Designing a minibinder against a MarR family transcriptional regulator

The target is a MarR family transcriptional regulator from Actinomycetes.

Target sequence: MMVEGGMAPMTARVFAALFLSESGSLTATELAQQLQVSPATISNAVKWLEQRQMLAREREARRVRYFVDVDVWYHTWAASARSIAIWADTTRHGVGIFGADTPTGDRLRTTTQFFELLGHDMGQAAEHWRQALSMRRRR

Starting binder sequence: MSRKEEIKELREKVEEAKENFELYKEIAKELLKEDPNSEMLKAWKEIYEEAKNQSEKLEELLEEIDKQ

The predicted pose of the binder on its target:
Amino acid sequence: MMVEGGMAPMTARVFAALFLSESGSLTATELAQQLQVSPATISNAVKWLEQRQMLAREREARRVRYFVDVDVWYHTWAASARSIAIWADTTRHGVGIFGADTPTGDRLRTTTQFFELLGHDMGQAAEHWRQALSMRRRR
Amino acid sequence: MSRKEEIKELREKVEEAKENFELYKEIAKELLKEDPNSEMLKAWKEIYEEAKNQSEKLEELLEEIDKQ
Repeated sequence: MMVEGGMAPMTARVFAALFLSESGSLTATELAQQLQVSPATISNAVKWLEQRQMLAREREARRVRYFVDVDVWYHTWAASARSIAIWADTTRHGVGIFGADTPTGDRLRTTTQFFELLGHDMGQAAEHWRQALSMRRRR
Repeated sequence: MSRKEEIKELREKVEEAKENFELYKEIAKELLKEDPNSEMLKAWKEIYEEAKNQSEKLEELLEEIDKQ
């Protein structure tokens, strides 16, 4: 059901359009035109992406242009890891509500432990990738 | 804050998390169209699919409890 949070496919298309653009940046009008959607749709998608540091803006004269950082893979992976960490915190909060000694609390505790480990591993992978890419660029 | 209000707030956080996981999965899908052999993007897609599945399980559990 796509009634709530139905922006995910369109927001992903906005991100991809910026990432793949030949110019490296696009205005909201160019995005709306290229993707054949309303300016309000672009505004909502851009806000979502900005909140997560997945795109940046620059002001040029009277217009705003949006672009994606050159290290998009690292930044996107790091944002992903933070989201997993927030999820782990969310389920840990649930343990407090239900109590660790209940079946529901126990299931939430197990879920928390899984996502804590995953988030940690994703963070370590991101740092390893950054170091490996930095070393290669020195050549 | 009552238990019912705490459960409501938790349900809202679960819904937001589910939305984020779906977005990250969709981004991986769009980027795989350009680089279909990327093992990193394939892993990313699978990780967020699993995270989404877990959030859906929790959402269902919280809905059942809320109906009581």

All structures and binding outcomes here are computed predictions, not measurements.

Trial 1. Is predicted binding enhanced by R3K, E22D, L31H and E34L? Prediction: No, diminished, so the starting design stays. Binder Arg3 originally hydrogen-bonds to the backbone of target Ile97, and binder Leu31 rests against target Phe19 and Trp73. A polar histidine may suit that aromatic patch poorly, but the variant cannot be placed reliably, so its contacts are unknown.

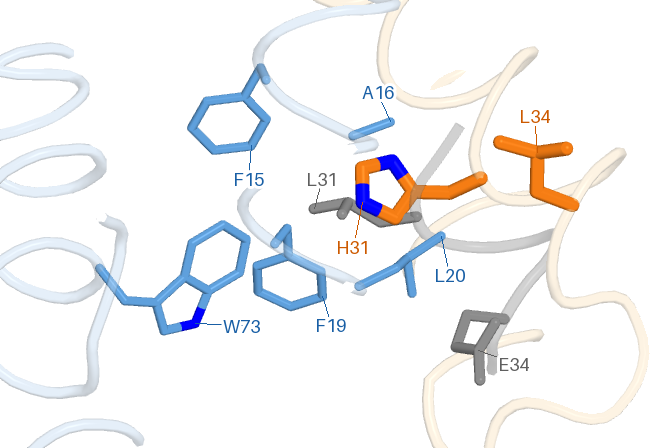
L31H and E34L near target Phe19, Leu20 and Trp73, with old side chains gray, new ones orange and target residues blue. In every panel, a dashed line is a polar contact in that particular model; the description keeps to bonds found in a majority of the models.

Trial 2. Is predicted binding impaired by L10F, L23F and I27L? Prediction: Not at all; it is enhanced, and all three mutations are carried forward. At binder position 23, phenylalanine gives up target Ala8 but reaches Phe15, Leu49 and Met54. Binder Phe10 adds target His93, while binder Leu27 trades target Ala12 for Ala16 and Trp77. The larger rings probably fill hydrophobic space better, though no single mutation can be credited.

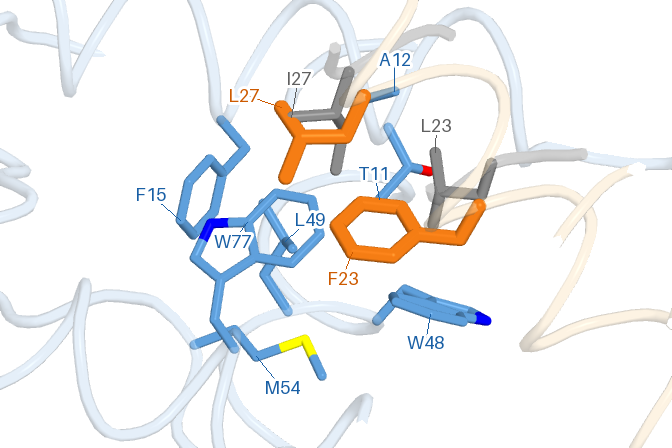
L23F and I27L with target Phe15, Trp48, Leu49, Met54 and Trp77.

Trial 3. Should the E19Y, E22R, E34D and M40R variant bind more tightly or more loosely than the best design so far? Prediction: Far more loosely, and it is dropped. Binder Tyr19 exchanges the glutamate's hydrogen bond to target Trp48 for one to Thr11. Binder Arg40 loses the methionine's contact with target Trp129 and finds no lasting partner, suggesting that charge is a poor substitute there.

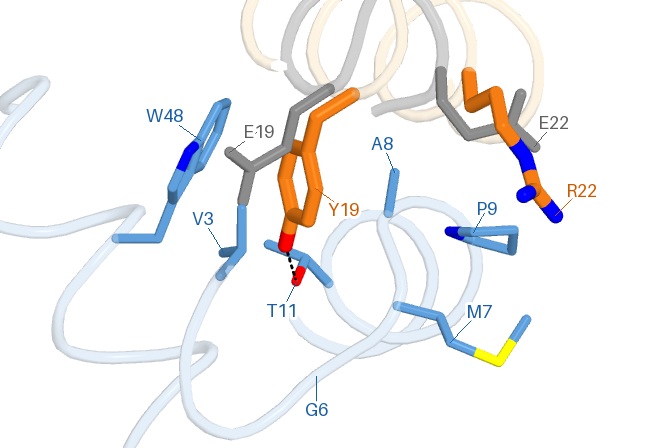
E19Y and E22R with target Met7, Ala8, Pro9, Thr11 and Trp48.

Trial 4. Are E6R, F23Y and L62M predicted to improve on the best design so far? Prediction: No, they are a large step backward and are discarded. Binder Phe23 sits in a mostly nonpolar pocket that includes target Phe15, Leu49 and Met54, where burying a tyrosine hydroxyl could be costly. No dependable model of the new complex emerges, and the other mutations may contribute.

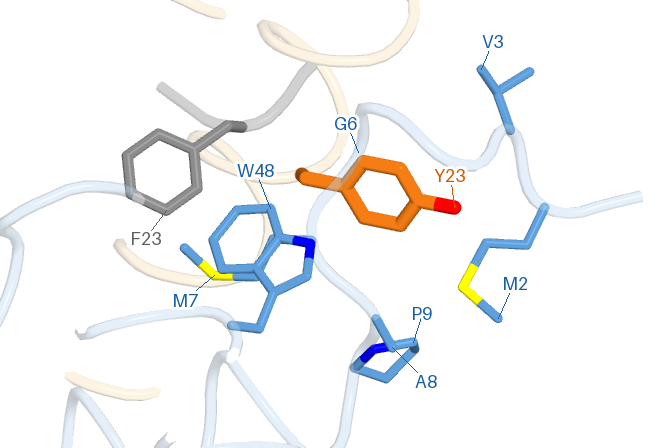
F23Y with target Met7, Ala8, Pro9 and Trp48.

Trial 5. What happens to binding with E22I, I47L and A51Q? Prediction: It likely goes down, so none is kept. Binder Leu47 retains target Leu118 and Met122 but loses the isoleucine's contact with Ile84. Binder Gln51 puts a polar amide against target Phe115, where alanine sat. These changes may outweigh the extra reach of binder Ile22 to target Gly5 and Pro9.

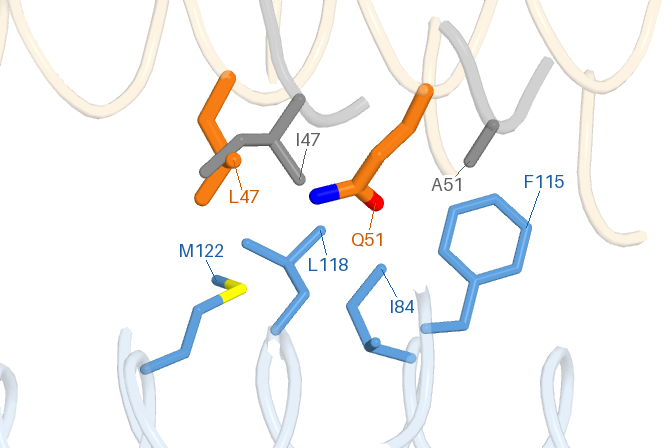
I47L and A51Q with target Ile84, Phe115, Leu118 and Met122.

Trial 6. Do E19D, E26L and L41A enhance modelled binding? Prediction: No, it is greatly diminished, and they are set aside. Beforehand, binder Glu19 hydrogen-bonds to target Trp48, binder Glu26 lies against target Ala8 and Pro9, and binder Leu41 meets target Trp129. Shorter side chains at 19 and 41 might not reach their partners, but the variant's placement is too uncertain to tell.

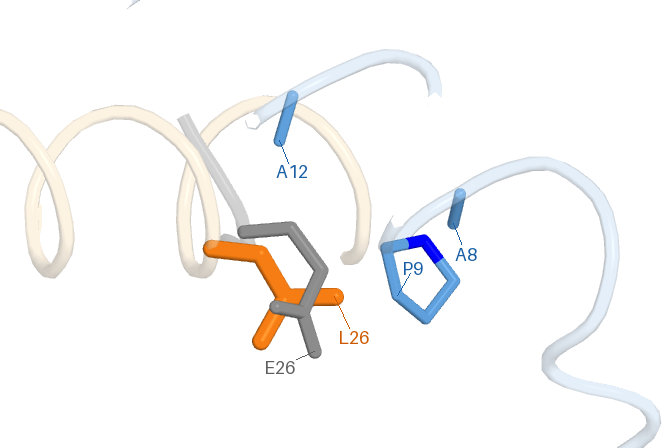
E26L with target Ala8, Pro9 and Ala12.

Trial 7. Is computed binding impaired by K13H, L31I and L58I? Prediction: No, it is preserved, but without a gain they are not adopted. Binder Ile31 adds target Ala16 and Leu20, while binder Ile58 loses target Phe98. Binder position 13 only grazes the target with either side chain. Small gains and losses appear to cancel.

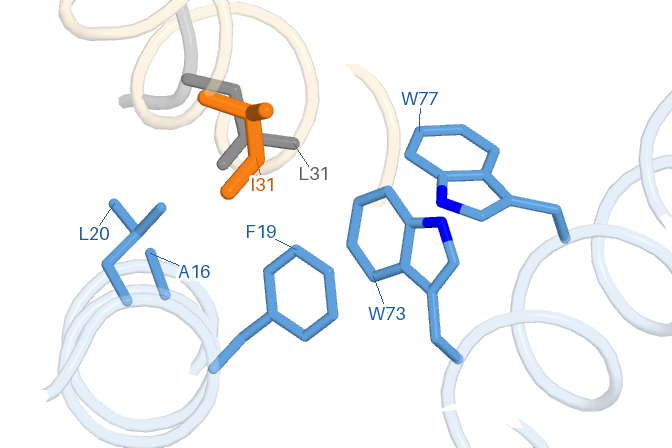
L31I with target Ala16, Leu20 and Trp73.

Trial 8. With F23M, L27E and Y48F, is binding expected to be tighter or looser than in the best design so far? Prediction: Much looser, so the variant is dropped. It has no trustworthy bound arrangement. The mutations remove the ring of binder Phe23, break the hydrogen bonds from binder Tyr48 to target Ser80, and put a charge where binder Leu27 meets target Phe15, Ala16 and Trp77. Burying that charge is one plausible cause.

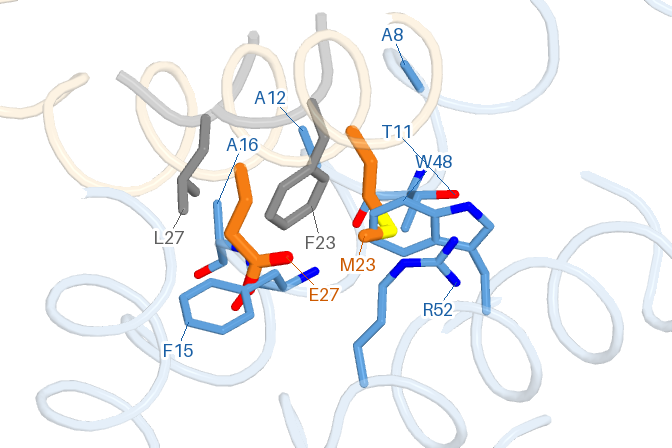
F23M and L27E, laid onto the earlier design's pose, with target Ala12, Phe15, Ala16 and Trp48.

Trial 9. Is the E19Y, Y24P and L41Y variant predicted to be an improvement? Prediction: No, it is a major setback and is not kept. The binder shifts on the target. Its Pro24 loses the tyrosine's contact with target Met54, its Tyr19 lets go of target Trp48, and its Tyr41 leaves target Trp129 and merely brushes Trp73. Proline lacks a backbone amide hydrogen and may also distort the binder's first helix.

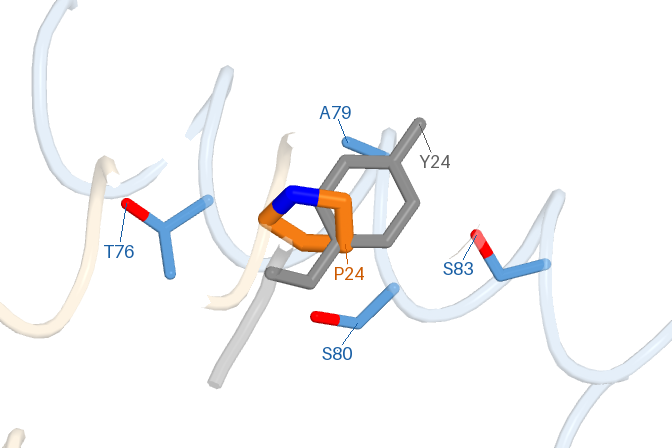
Y24P, with the old binder laid onto the new pose, near target Ala79 and Ser80.

Trial 10. What happens to binding with E26K, L41Q, A51I and L58F? Prediction: It likely falls sharply, and the best design so far stands. Binder Leu58 nestles among target Trp87, Phe98 and Leu108, and binder Ala51 faces target Phe115. Enlarging both could crowd this region, although there is no reliable structure of the variant to confirm it.

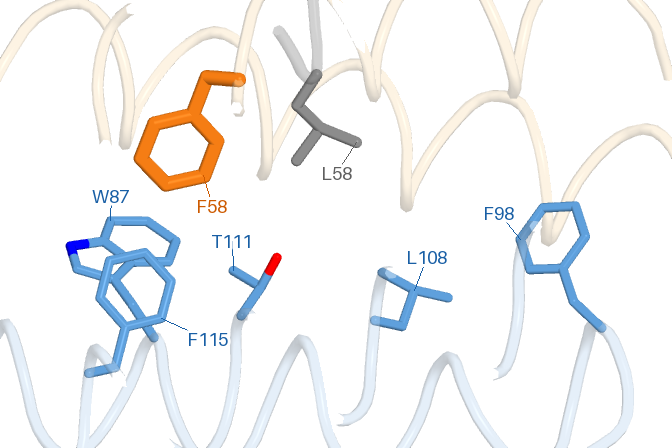
L58F with target Trp87, Phe98, Leu108 and Phe115.

Trial 11. Is predicted binding enhanced by E34R, M40F and Y48F? Prediction: Yes, enhanced, and all three are carried forward. Binder Phe40 keeps target Trp129 and adds Trp77, while binder Arg34 touches target Leu20 as the glutamate did. Binder Phe48 gives up its hydrogen bonds but still lies against target Ser80, Ile84 and Met122. The hydroxyl thus seems dispensable in this combination, and added aromatic packing may explain the gain.

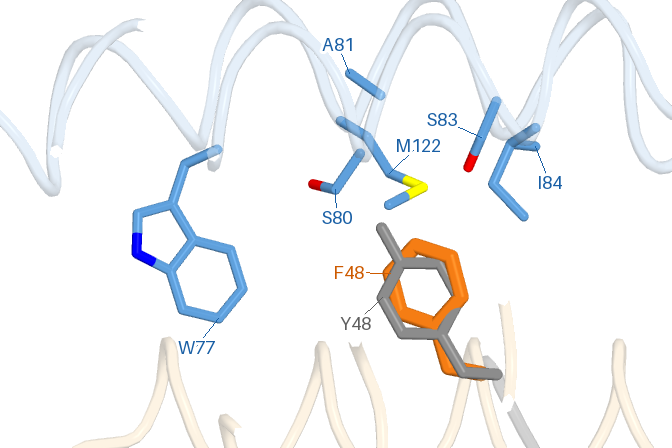
Y48F with target Ser80, Ile84 and Met122.

Trial 12. Do A17N, A51L and E59L impair modelled binding? Prediction: On the contrary, they enhance it and are kept. Binder Asn17 stays against target Trp87 and adds a hydrogen bond to Thr90. Binder Leu51 spans target Trp87 and Phe115, where alanine reached only Phe115. Either could help, whereas binder position 59 has no lasting contact before or after.

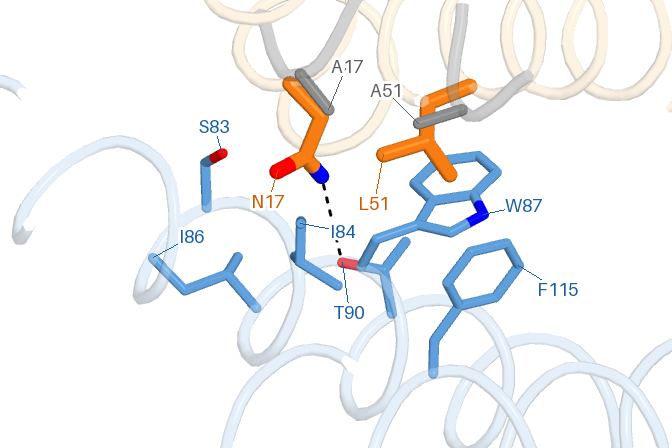
A51L and A17N with target Trp87, Thr90 and Phe115.

Trial 13. Should the Y24V, L31K and W44L variant bind more tightly or more loosely than the best design so far? Prediction: Far more loosely, and it is discarded. Binder Tyr24 and Trp44 together cover target Met54, Trp73, Trp77 and Ser80, and binder Leu31 occupies a nonpolar patch. Shrinking the aromatics and adding a charge probably undermines this packing, though the new complex cannot be modelled with confidence.

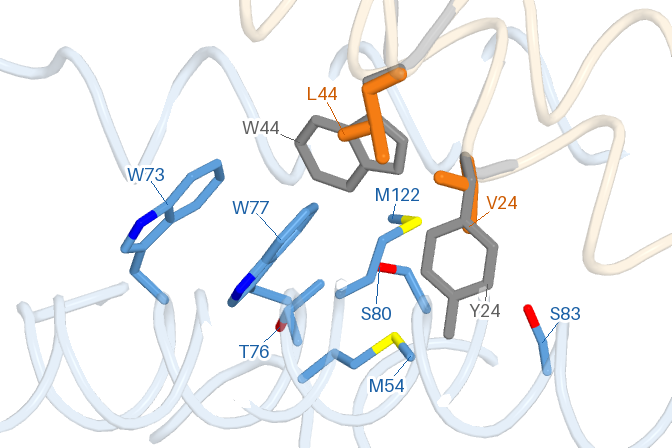
W44L and Y24V, laid onto the earlier design's pose, with target Met54, Trp73, Trp77 and Ser80.

Trial 14. Are F10Y, K52Y, L61K and I65L predicted to improve on the best design so far? Prediction: Yes, and all four are carried forward. Binder Tyr10 keeps the ring's packing and adds hydrogen bonds to the backbone of target Thr90 and Gly94. Binder Leu65 adds target Ile97, and binder Lys61 still meets target Phe98. The gains apparently outweigh the lost salt bridges from binder Lys52 to target Glu4 and from binder Lys13 to target Asp89.

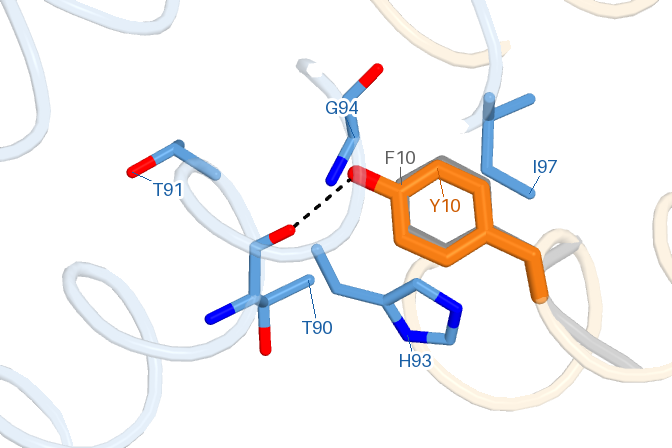
F10Y with target Thr90, His93, Gly94 and Ile97.

Trial 15. What happens to binding with F21L, L27K and L65A? Prediction: It likely drops steeply, so none is retained. Binder Leu21 loses target Ser83, binder Lys27 loses target Phe15, and binder Ala65 no longer reaches target Ile97 or Phe98. Binder Glu19 also parts from target Trp48 and Arg52. Smaller or charged side chains seem to loosen several regions at once.

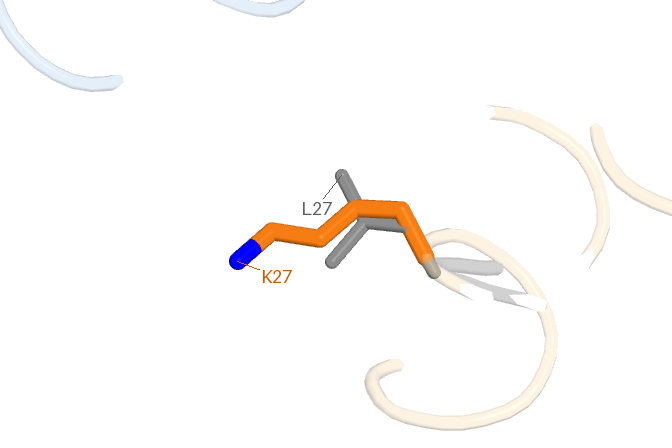
L27K, with the old binder laid onto the new pose and no target residue near enough to draw.

Trial 16. Is computed binding enhanced by E22Q, Y24L, W44N and L51W? Prediction: No, it is greatly diminished, and they are dropped. The mutations remove binder Tyr24 and Trp44, which both pack against and hydrogen-bond to target Ser80. Binder Trp51 may also be too bulky beside target Trp87 and Phe115. These remain guesses, since the variant finds no convincing position on the target.

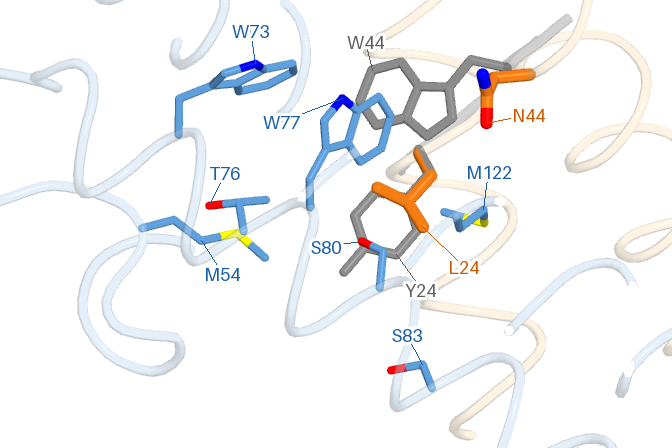
Y24L and W44N with target Met54, Trp73, Trp77 and Ser80.

Trial 17. Is predicted binding impaired by N17Y, N20Q and Y24I? Prediction: Yes, severely, and they are not kept. Each binder position loses a hydrogen bond: 17 to target Thr90, 20 to target Arg52, and 24 to the backbone of target Ser80. Binder Ile24 also loses target Met54. Glutamine retains an amide yet makes no stable contact, suggesting that length matters at position 20.

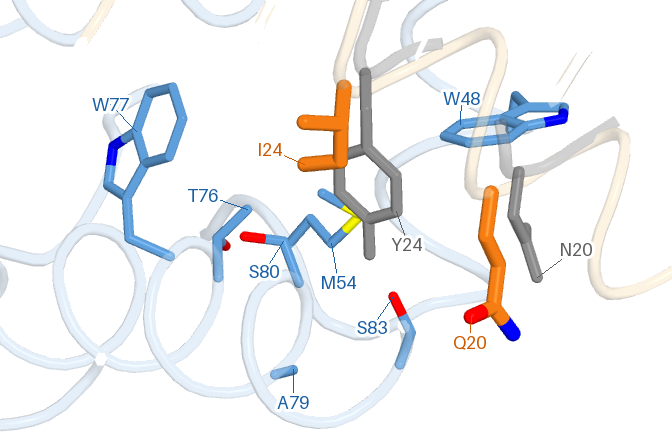
Y24I and N20Q with target Trp48, Met54 and Ser80.

Trial 18. With L31F, F40M and F48N, is binding expected to be tighter or looser than in the best design so far? Prediction: Much looser, so they are set aside. Binder Phe31 gains target Phe15, Phe19 and Leu20, and binder Met40 adds target Trp129. Binder Asn48, however, loses target Ile84 and only skims Ser80. Replacing that ring with a small polar group may cost more than the new contacts return.

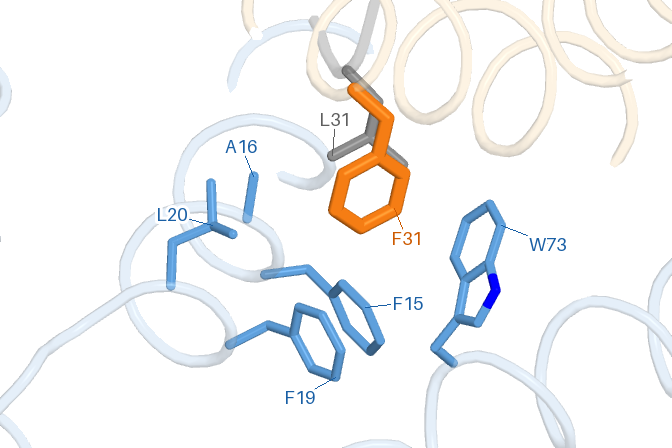
L31F with target Phe15, Phe19, Leu20 and Trp73.

The best design overall comes from trial 14 and builds on trials 2, 11 and 12. It is predicted to bind far better than the start, with a confidently modelled interface.

Final binder sequence: MSRKEEIKEYREKVEENKENFEFYKELAKELLKRDPNSEFLKAWKEIFEELYNQSEKLLEKLEELDKQ

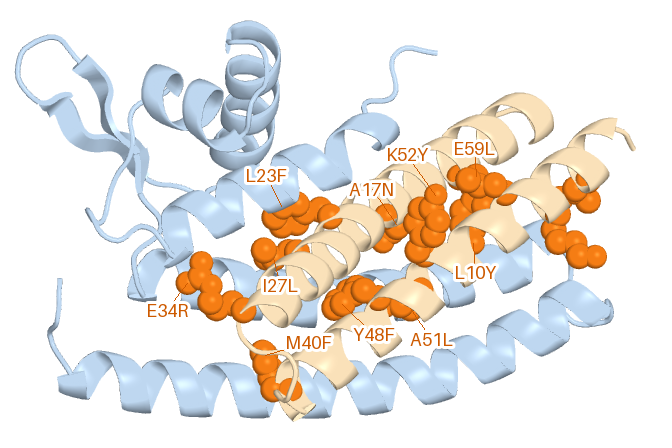
The final complex, with the target pale blue, the binder pale orange and side chains that differ from the start as orange spheres.

What does this target want from a binder? Because mutations always come in groups, the lesson for any one position is an inference. The predictions favor a broad nonpolar face across both helices, anchored by aromatics. Binder Phe23 fills the pocket around target Phe15 and Trp48, binder Tyr24, Trp44 and Phe48 surround target Ser80, binder Phe21 meets target Trp87, and binder Phe40 meets target Trp77. Medium aliphatic side chains complete the face, with leucine at binder positions 27, 31, 51, 58 and 65 and isoleucine at 47.

The predictions also favor polar groups that reach a partner: binder Tyr10 and Asn17 at target Thr90, binder Glu19 at target Trp48 and Arg52, and binder Asn20 at target Arg52. They disfavor variants that remove the binder's rings at 24, 44 or 48, put charge at 27, 31 or 40, add a hydroxyl at 23, or place proline within the first helix. Extra bulk or extra contacts alone do not assure better predicted binding.